# A nanobody on the helices of a MazG domain protein

The surface covered by this nanobody was mostly helix, with short stretches of loop at its edges, and it mixed hydrophobic side chains with polar and charged ones. It belonged to a MazG nucleotide pyrophosphohydrolase domain-containing protein from Anaerocolumna aminovalerica. All the structures and binding effects described here were computed, and none was measured.

Target sequence: MEKLKEIIKNVIDGIEVTTNLFYQQKNQEGFTELEGIIYLLNNMTNRVSELELEGNHVNIDIVKVNQILTDAMNALENLDTILLSDILNYELKEVLIEYQDSIL

Starting nanobody: QVQLVESGGGLVQPGGSLRLSCAASGIIDNFLFGGWYRQAPGKQRELVARSFFGFMIQYADSVKGRFTISRDNDKSTVYLQMNSLKPEDTAVYYCNIFVFPSDDGPLSESWGQGTQVTVSS

This is the structural model for those sequences.
């Protein structure tokens, strides 16, 4: 649980940095930071699976996260880094913040 | 500036295997997103597999458990391992990549010319 909380905090912080870079059209730096976010998200999904196999309930809507990531991949296929940033800021970050709030 | 060359297609019997390769020329460490698509005669192009930075892999339902996407950064190559092939897998297979620019310009995409895969007895 504690490692999952740290991963999620780092993803949220990374989204804020990454999307700010894309909004400034600093695309090379933005994509470099985006790679870090995707790596952390992969770690997050693995950690959620491990915890649930151990019998713990994790209150993260993984189905919704996967749909949001599919939408993000579609935005990239349309070469739209602004839409990508909006998806990260207003869809993905919100799901993760809801999780953080649920464990207070 | 990135050029893609697909290879590894051919004629195989049902149940057989093929390994497709997509070799990229140019700078690979800008490699953001890669995928394989296919188009059968008279059909629309469809997603087969795509990966986000080599993570977060998505497969079409029709190929899950039979196909595996991978990449080799040292060779600037993306692979599609195709096992348990069926006649329904007959199509031209295309790879694509999306690269982010070194000069903060717009994201760019590249497509290969395609490689034919034919599965028939």
């Amino acid at each position: 649980m504690e490692k999952l909380k740290e991963i999620i905090k780092n993803v949220i912080d990374g989204i804020e940095v990454t999307t700010n870079l894309f909004y400034q059209q600093k695309n090379q730096e933005g994509f470099t930071e985006l790679e870090g976010i995707i790596y952390l998200l992969n770690n997050m999904t693995n950690r959620v699976s491990e915890l649930e196999l151990e019998g713990n309930h994790v209150n993260i809507d993984i189905v919704k996260v996967n749909q949001i990531l599919t939408d993000a991949m579609n935005a990239l296929e349309n070469l739209d880094t602004i839409l990508l940033s909006d998806i990260l800021n207003y869809e993905l970050k919100e799901v993760l913040i809801e999780y953080q709030d649920s464990i207070l | 500036q990135v050029q893609l060359v697909e290879s590894g297609g051919g004629l195989v019997q049902p149940g057989g295997s093929l390994r497709l390769s997509c070799a990229a020329s140019g700078i690979i460490d800008n490699f953001l997103f890669g995928g394989w698509y296919r188009q059968a005669p008279g059909k629309q192009r469809e997603l087969v597999a795509r990966s986000f930075f080599g993570f977060m892999i998505q497969y079409a339902d029709s190929v899950k458990g039979r196909f595996t996407i991978s990449r080799d950064n040292d060779k600037s190559t993306v692979y599609l391992q195709m096992n348990s092939l069926k006649p329904e897998d007959t199509a031209v297979y295309y790879c694509n990549i999306f690269v982010f620019p070194s000069d903060d310009g717009p994201l760019s995409e590249s497509w290969g010319q395609g490689t034919q895969v034919t599965v028939s007895s």

Residues are numbered sequentially along each chain, with no antibody numbering scheme. Every substitution was in the nanobody, and each mutant was built on and compared with the baseline, the best design up to that point.

## The CDR loops around target F31, M73 and E77

The first mutant combined F33I in CDR1, R50P in CDR2 and F98V in CDR3, and predicted affinity fell. All three original residues had touched target E77, with R50 forming a salt bridge to it and a hydrogen bond to target N74. Proline can do neither, which made it a plausible culprit. But the mutant could not be placed reliably on the target, and the substitutions could not be judged separately.

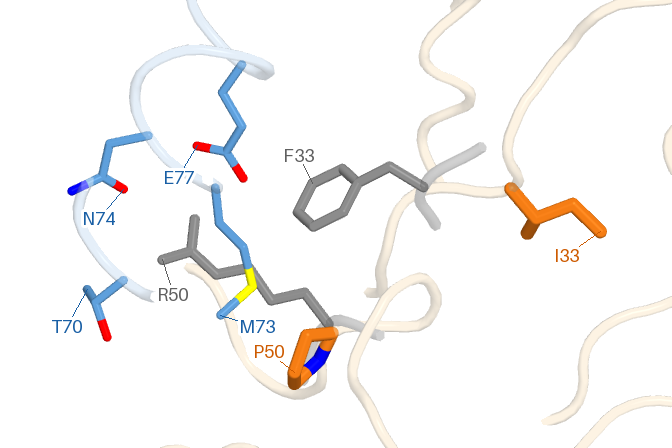
R50P and F33I, overlaid on the baseline pose near target M73, N74 and E77, with old side chains in gray, new ones in orange and target residues in blue. The close-ups each come from a single predicted structure, whose polar contacts are dashed; the text counts only contacts that most of the models share.

With L32A in CDR1, predicted affinity held roughly level. The leucine had rested against target F31, whereas alanine made no lasting contact. That hydrophobic contact apparently contributed little in the starting design, which remained the baseline.

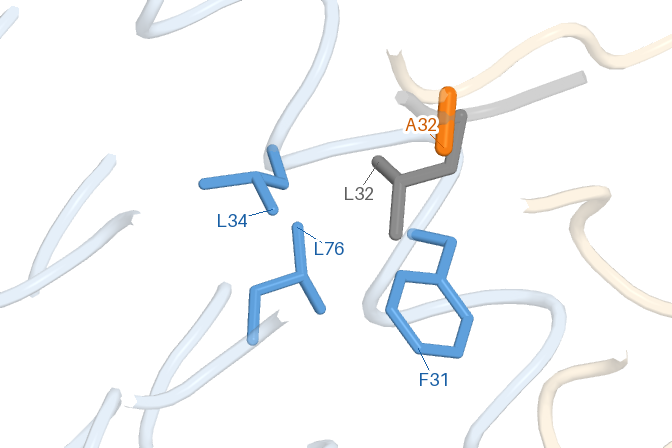
L32A beside target F31, L34 and L76.

Pairing L32I with P101H in CDR3 lowered predicted affinity. P101 had only grazed target Q28, and no trustworthy model of the new complex emerged. Since alanine had been tolerated at position 32, the trouble may have been isoleucine's branched shape or the loss of a proline that stiffened CDR3.

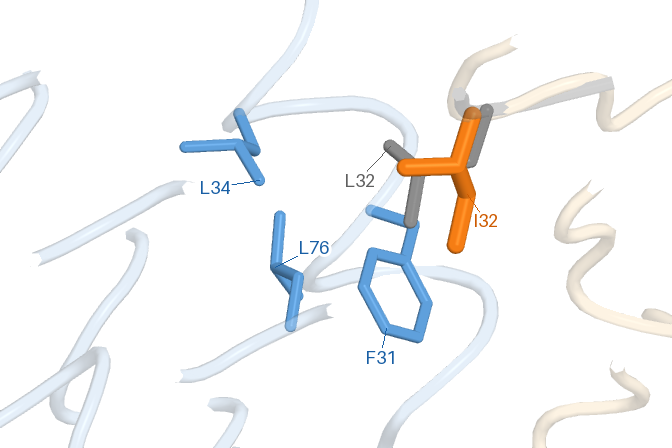
L32I, overlaid on the baseline pose near target F31, L34 and L76.

Predicted affinity also fell with L32W, F52H and M56S. In CDR2, F52 had lain against target L34, I38, M73 and L76, and M56 against target I38, L41 and L69. Histidine and serine are more polar and probably suited that oily surface poorly, while tryptophan added bulk near target F31. The binding geometry was too uncertain to show which mattered.

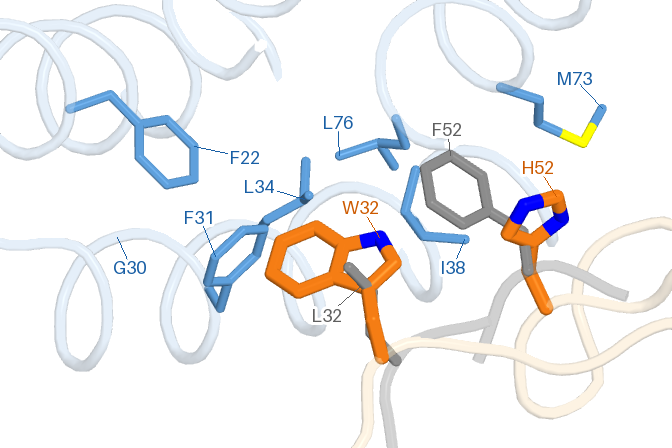
F52H and L32W, overlaid on the baseline pose near target F31, L34, I38, M73 and L76.

## CDR2 along target I38, and the contacts on either side

The next mutant carried F52L and F55L, both in CDR2, and predicted affinity rose sharply. L52 kept the contacts with target I38, M73 and L76 but let go of L34. L55 met target I38 and Y39, as the phenylalanine had, and the nanobody's M56 lost touch with target L41.

Contacts alone did not explain the gain. Perhaps leucines, still hydrophobic but smaller, let the loop settle more comfortably against the helices. The pair shared the credit and became part of the new baseline.

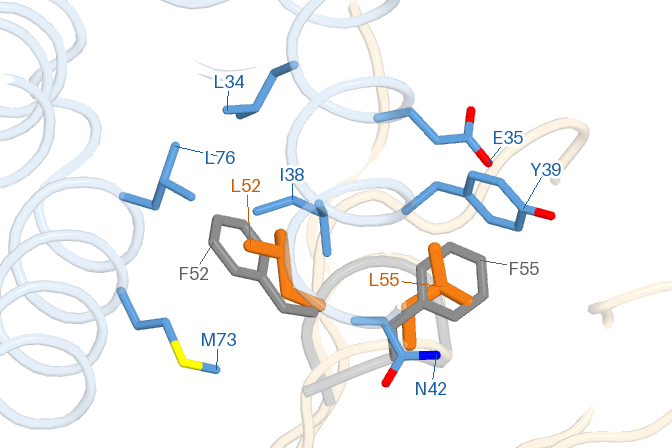
F52L and F55L among target L34, I38, Y39, M73 and L76.

R50T with M56F brought a steep fall in predicted affinity, and no dependable binding pose. M56 had been touching target I38, L69 and M73, and phenylalanine at least preserved its hydrophobic character. Threonine, short and neutral, could not replace the salt bridge from R50 to target E77, so it seemed the likelier cause.

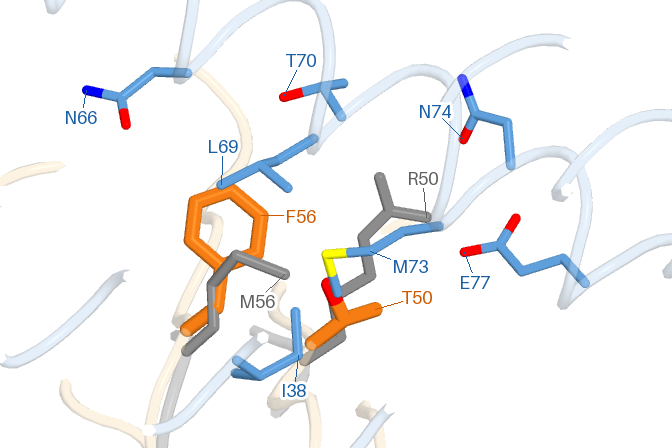
M56F and R50T near target I38, L69, M73, N74 and E77.

When R50Y, L55Q and the CDR3 substitution F100A came together, predicted affinity dropped heavily. Tyrosine removed the positive charge facing target E77, glutamine put a polar group where leucine had met target I38 and Y39, and alanine took away the ring lying on target F31. Any of these could have hurt, and the complex was too poorly defined to tell.

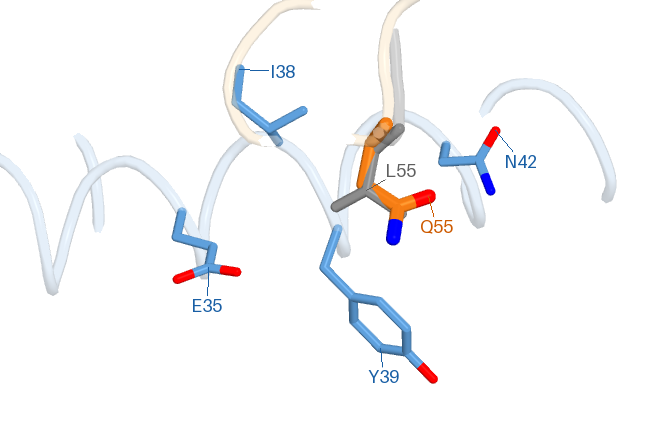
L55Q, overlaid on the baseline pose near target I38, Y39 and N42.

A lone substitution in CDR3, L107F, sent predicted affinity far down. The leucine had nestled against target F31 and L79, and the phenylalanine mutant found no convincing placement. Both side chains are hydrophobic, so the likely problem was a rigid ring too large for the space.

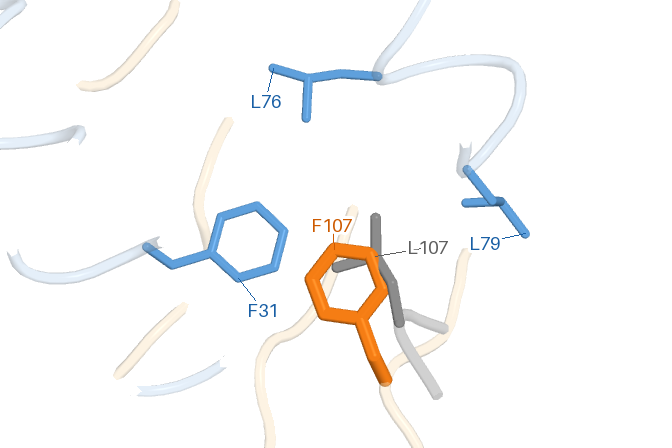
L107F, overlaid on the baseline pose near target F31, L76 and L79.

For F33I, Q58E and D103R together, the fall in predicted affinity was again large. F33 had contacted target M73 and E77, Q58 in CDR2 had hydrogen-bonded to target T70 and touched M73, and D103 in CDR3 had merely brushed target Q28. Glutamate lacks glutamine's hydrogen-bond donor, and arginine reversed a charge in the loop. With no reliable structure, the blame could not be assigned.

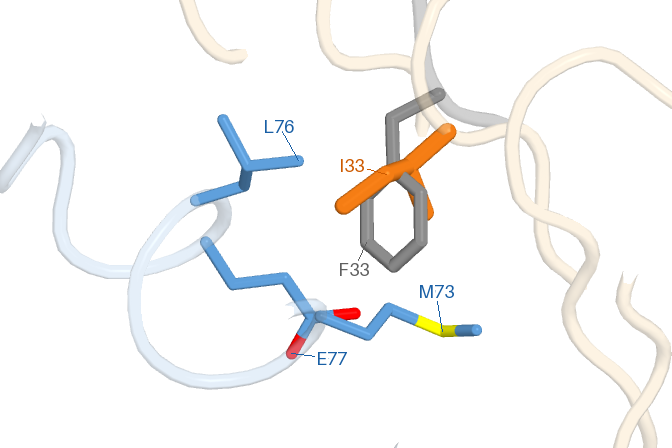
F33I beside target M73, L76 and E77.

On its own, F53L in CDR2 reduced predicted affinity. The phenylalanine had spanned target L34, E35 and I38, but leucine no longer reached L34, and a new contact between the nanobody's L55 and target N42 did not compensate. This site seemed to need the reach of a ring, even though its neighbors had done well as leucines.

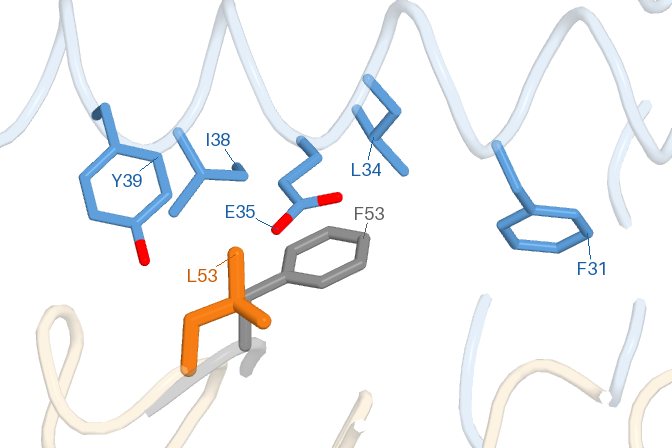
F53L near target L34, E35 and I38.

## CDR1 over target M73 and L76, and the edges of the interface

Two CDR1 substitutions, N30P and F33M, made predicted affinity fall. Position 30 only skimmed target E35 before and after, while M33 kept target M73 and E77 and added L76. The losses were in CDR2, where L52 left target L76, and F53 and M56 both left target I38. Either the proline's backbone constraint or the flexible methionine may have disturbed how the loops sat together.

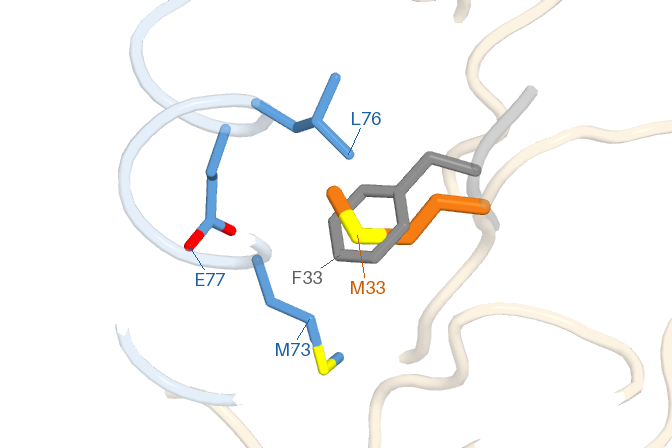
F33M beside target M73, L76 and E77.

M56W with F100W left predicted affinity about where it was. W56 kept target L69 but traded I38 and M73 for L41, N42 and T45. W100 stayed on target F31 and added Q28, and the nanobody's L32 picked up target L76. There was evidently room for the larger rings, but the wider contact brought no net benefit, and neither was kept.

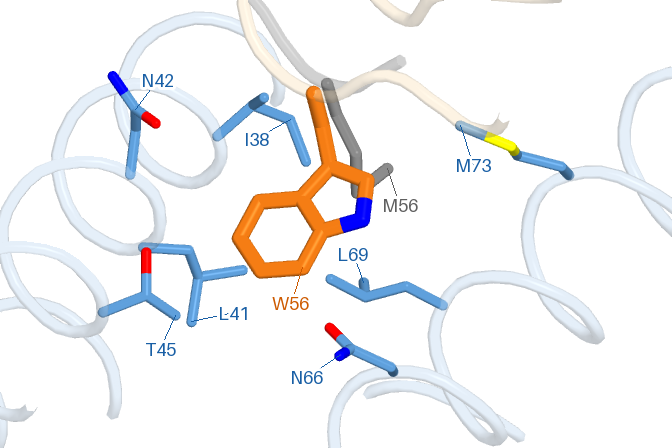
M56W near target I38, L41, N42, T45, L69 and M73.

Predicted affinity plunged with F33S alone. The ring had covered target M73 and E77, and the serine mutant could not be positioned with any certainty. A small polar side chain probably left the hydrophobic surface around target M73 poorly covered.

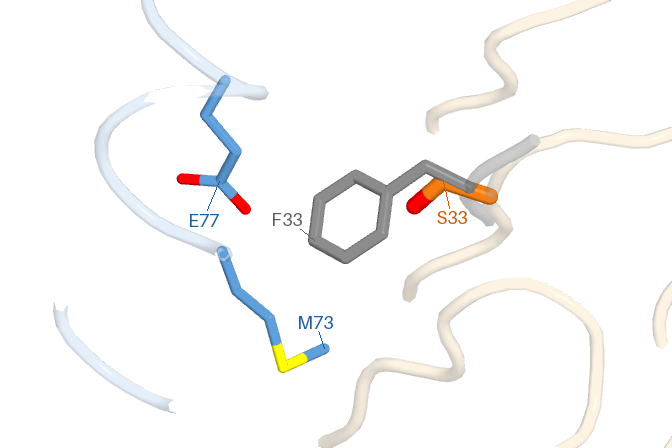
F33S, overlaid on the baseline pose near target M73 and E77.

F33I, this time by itself, raised predicted affinity greatly. Isoleucine kept target M73 and exchanged E77 for L76, while the nanobody's M56 lost its contact with target M73. A compact, branched hydrocarbon seemed to suit this spot better than a ring that extended to a charged glutamate.

I33 joined the baseline. The result also suggested that the two earlier mutants containing F33I had suffered from their other substitutions.

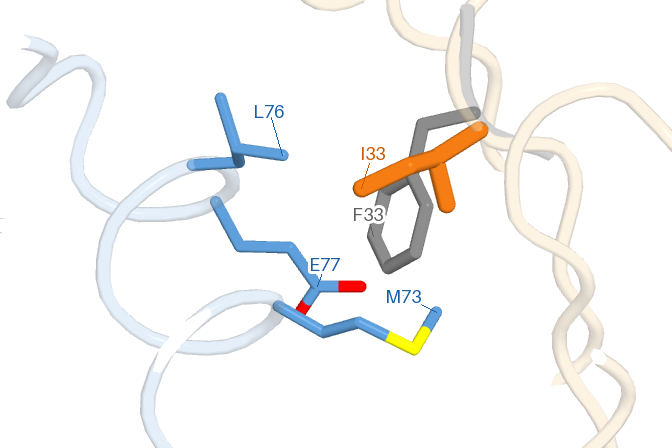
F33I with target M73, L76 and E77.

S108E in CDR3 made no appreciable difference to predicted affinity and was not retained. Neither serine nor glutamate held a contact with the target, so the added charge presumably faced solvent.

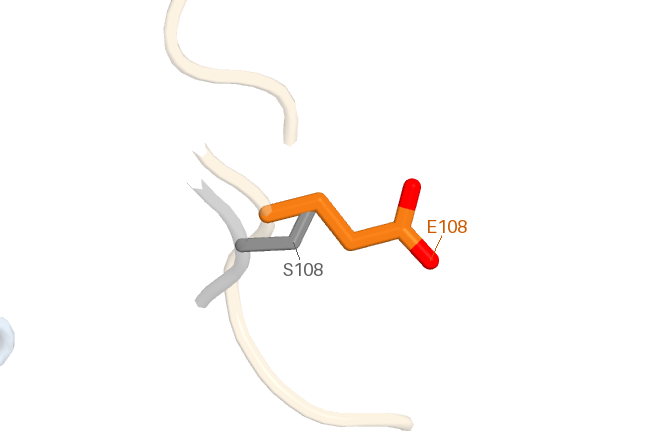
S108E, with no target residue close enough to be drawn.

Combining I33F with F53Y caused a large fall in predicted affinity, with no credible arrangement of the two proteins. The reversion gave up the isoleucine that lay on target M73 and L76, which could have accounted for much of the loss. The effect of adding a hydroxyl to F53, beside target L34, E35 and I38, therefore stayed unresolved.

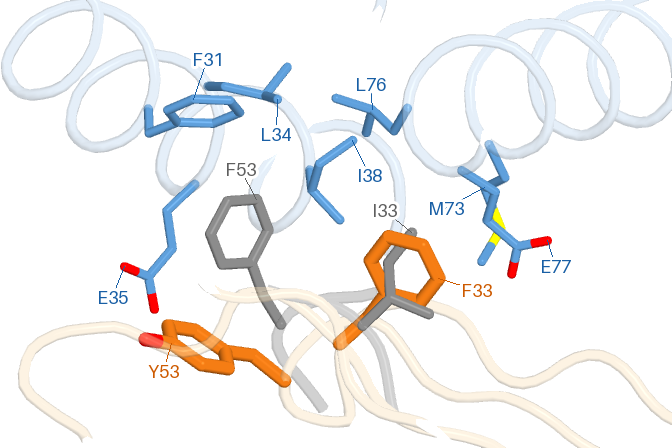
F53Y and I33F, overlaid on the baseline pose near target L34, E35, I38, M73 and L76.

## The three loops around target F31 and L69

With L32F, M56F and L107I, one in each CDR, predicted affinity rose. F32 touched target F31 and L76, and I107 touched target F31 and L79, just as the leucines had. F56 kept target L69 and swapped I38 for M73, which the nanobody's Q58 stopped touching. Elsewhere, F53 gained target F31, F100 gained target Q28, and the backbone of G105 hydrogen-bonded to target N27.

The loops may have closed more snugly around target F31, though no single substitution could be credited. All three entered the baseline. That F56 was tolerated here strengthened the earlier suspicion of R50T.

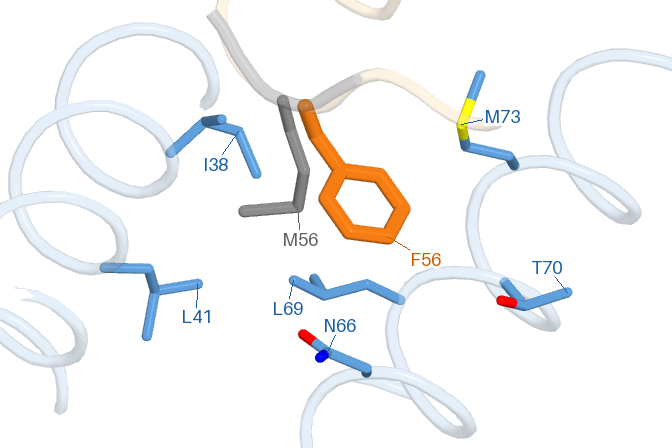
M56F near target I38, L69 and M73.

F53L, together with F98D and S102D in CDR3, lowered predicted affinity. L53 lost target F31 and L34, kept E35 and I38, and gained Y39. F98 had rested on target E77 and L79, whereas aspartate brought a negative charge close to E77 and probably repelled it. D102 touched target Q28 and made a backbone hydrogen bond to it, where serine had scarcely made contact.

The whole nanobody also shifted. Its own F31 moved onto target F31, L34 and E35, while F32 left target F31 and L76, and L55 left target I38. These substitutions were not carried forward.

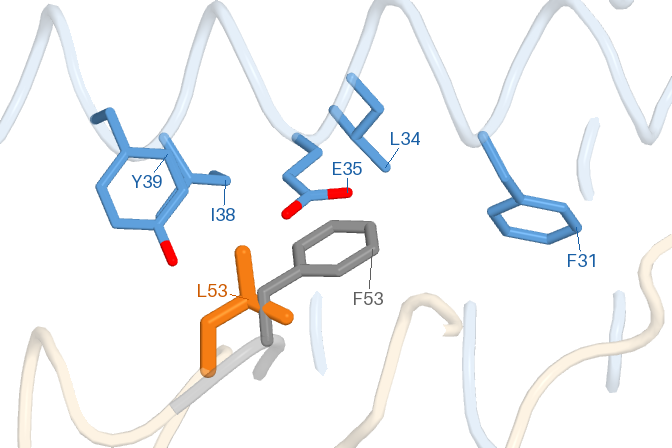
F53L near target F31, L34, E35, I38 and Y39.

## The interface as a whole

The best design carried L32F, F33I, F52L, F55L, M56F and L107I. Its predicted affinity was far above that of the start, and its interface was modelled with confidence.

Final nanobody: QVQLVESGGGLVQPGGSLRLSCAASGIIDNFFIGGWYRQAPGKQRELVARSLFGLFIQYADSVKGRFTISRDNDKSTVYLQMNSLKPEDTAVYYCNIFVFPSDDGPISESWGQGTQVTVSS

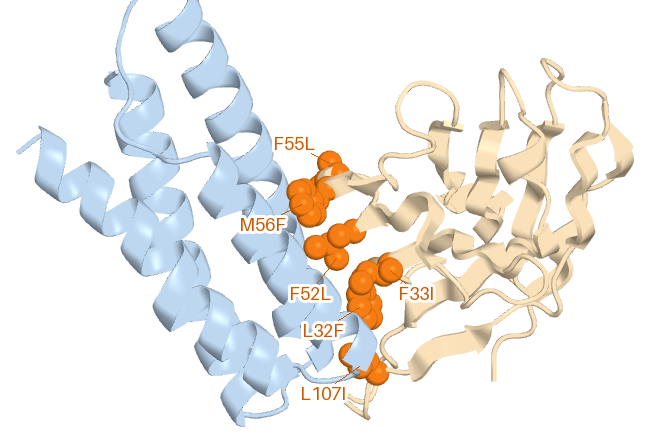
The final complex, with the target in pale blue, the nanobody in pale orange and side chains that differ from the start as orange spheres.

The predictions favored hydrophobic side chains sized to each site along target F31, L34, I38, L69, M73, L76 and L79. On the nanobody, that meant isoleucine at 33, leucines at 52 and 55 as a pair, phenylalanine at 53, and leucine or isoleucine at 107. Positions 32 and 56 were more accommodating and ended as phenylalanines, while F98 and F100 covered target L79 and F31.

The favored designs also kept their polar partners. R50 and framework Y37 held target E77, R50 also bonded to target N74, and Q58 to target T70. D104 and G105 hydrogen-bonded to the target around N27 and Q28. Every mutant that replaced R50 lost predicted affinity, although each carried other substitutions too.

The clearest things to avoid, by these predictions, were serine at 33, leucine at 53 and phenylalanine at 107. Mutants with several substitutions also cautioned, less firmly, against polar residues on the hydrophobic patch and a negative charge beside target E77.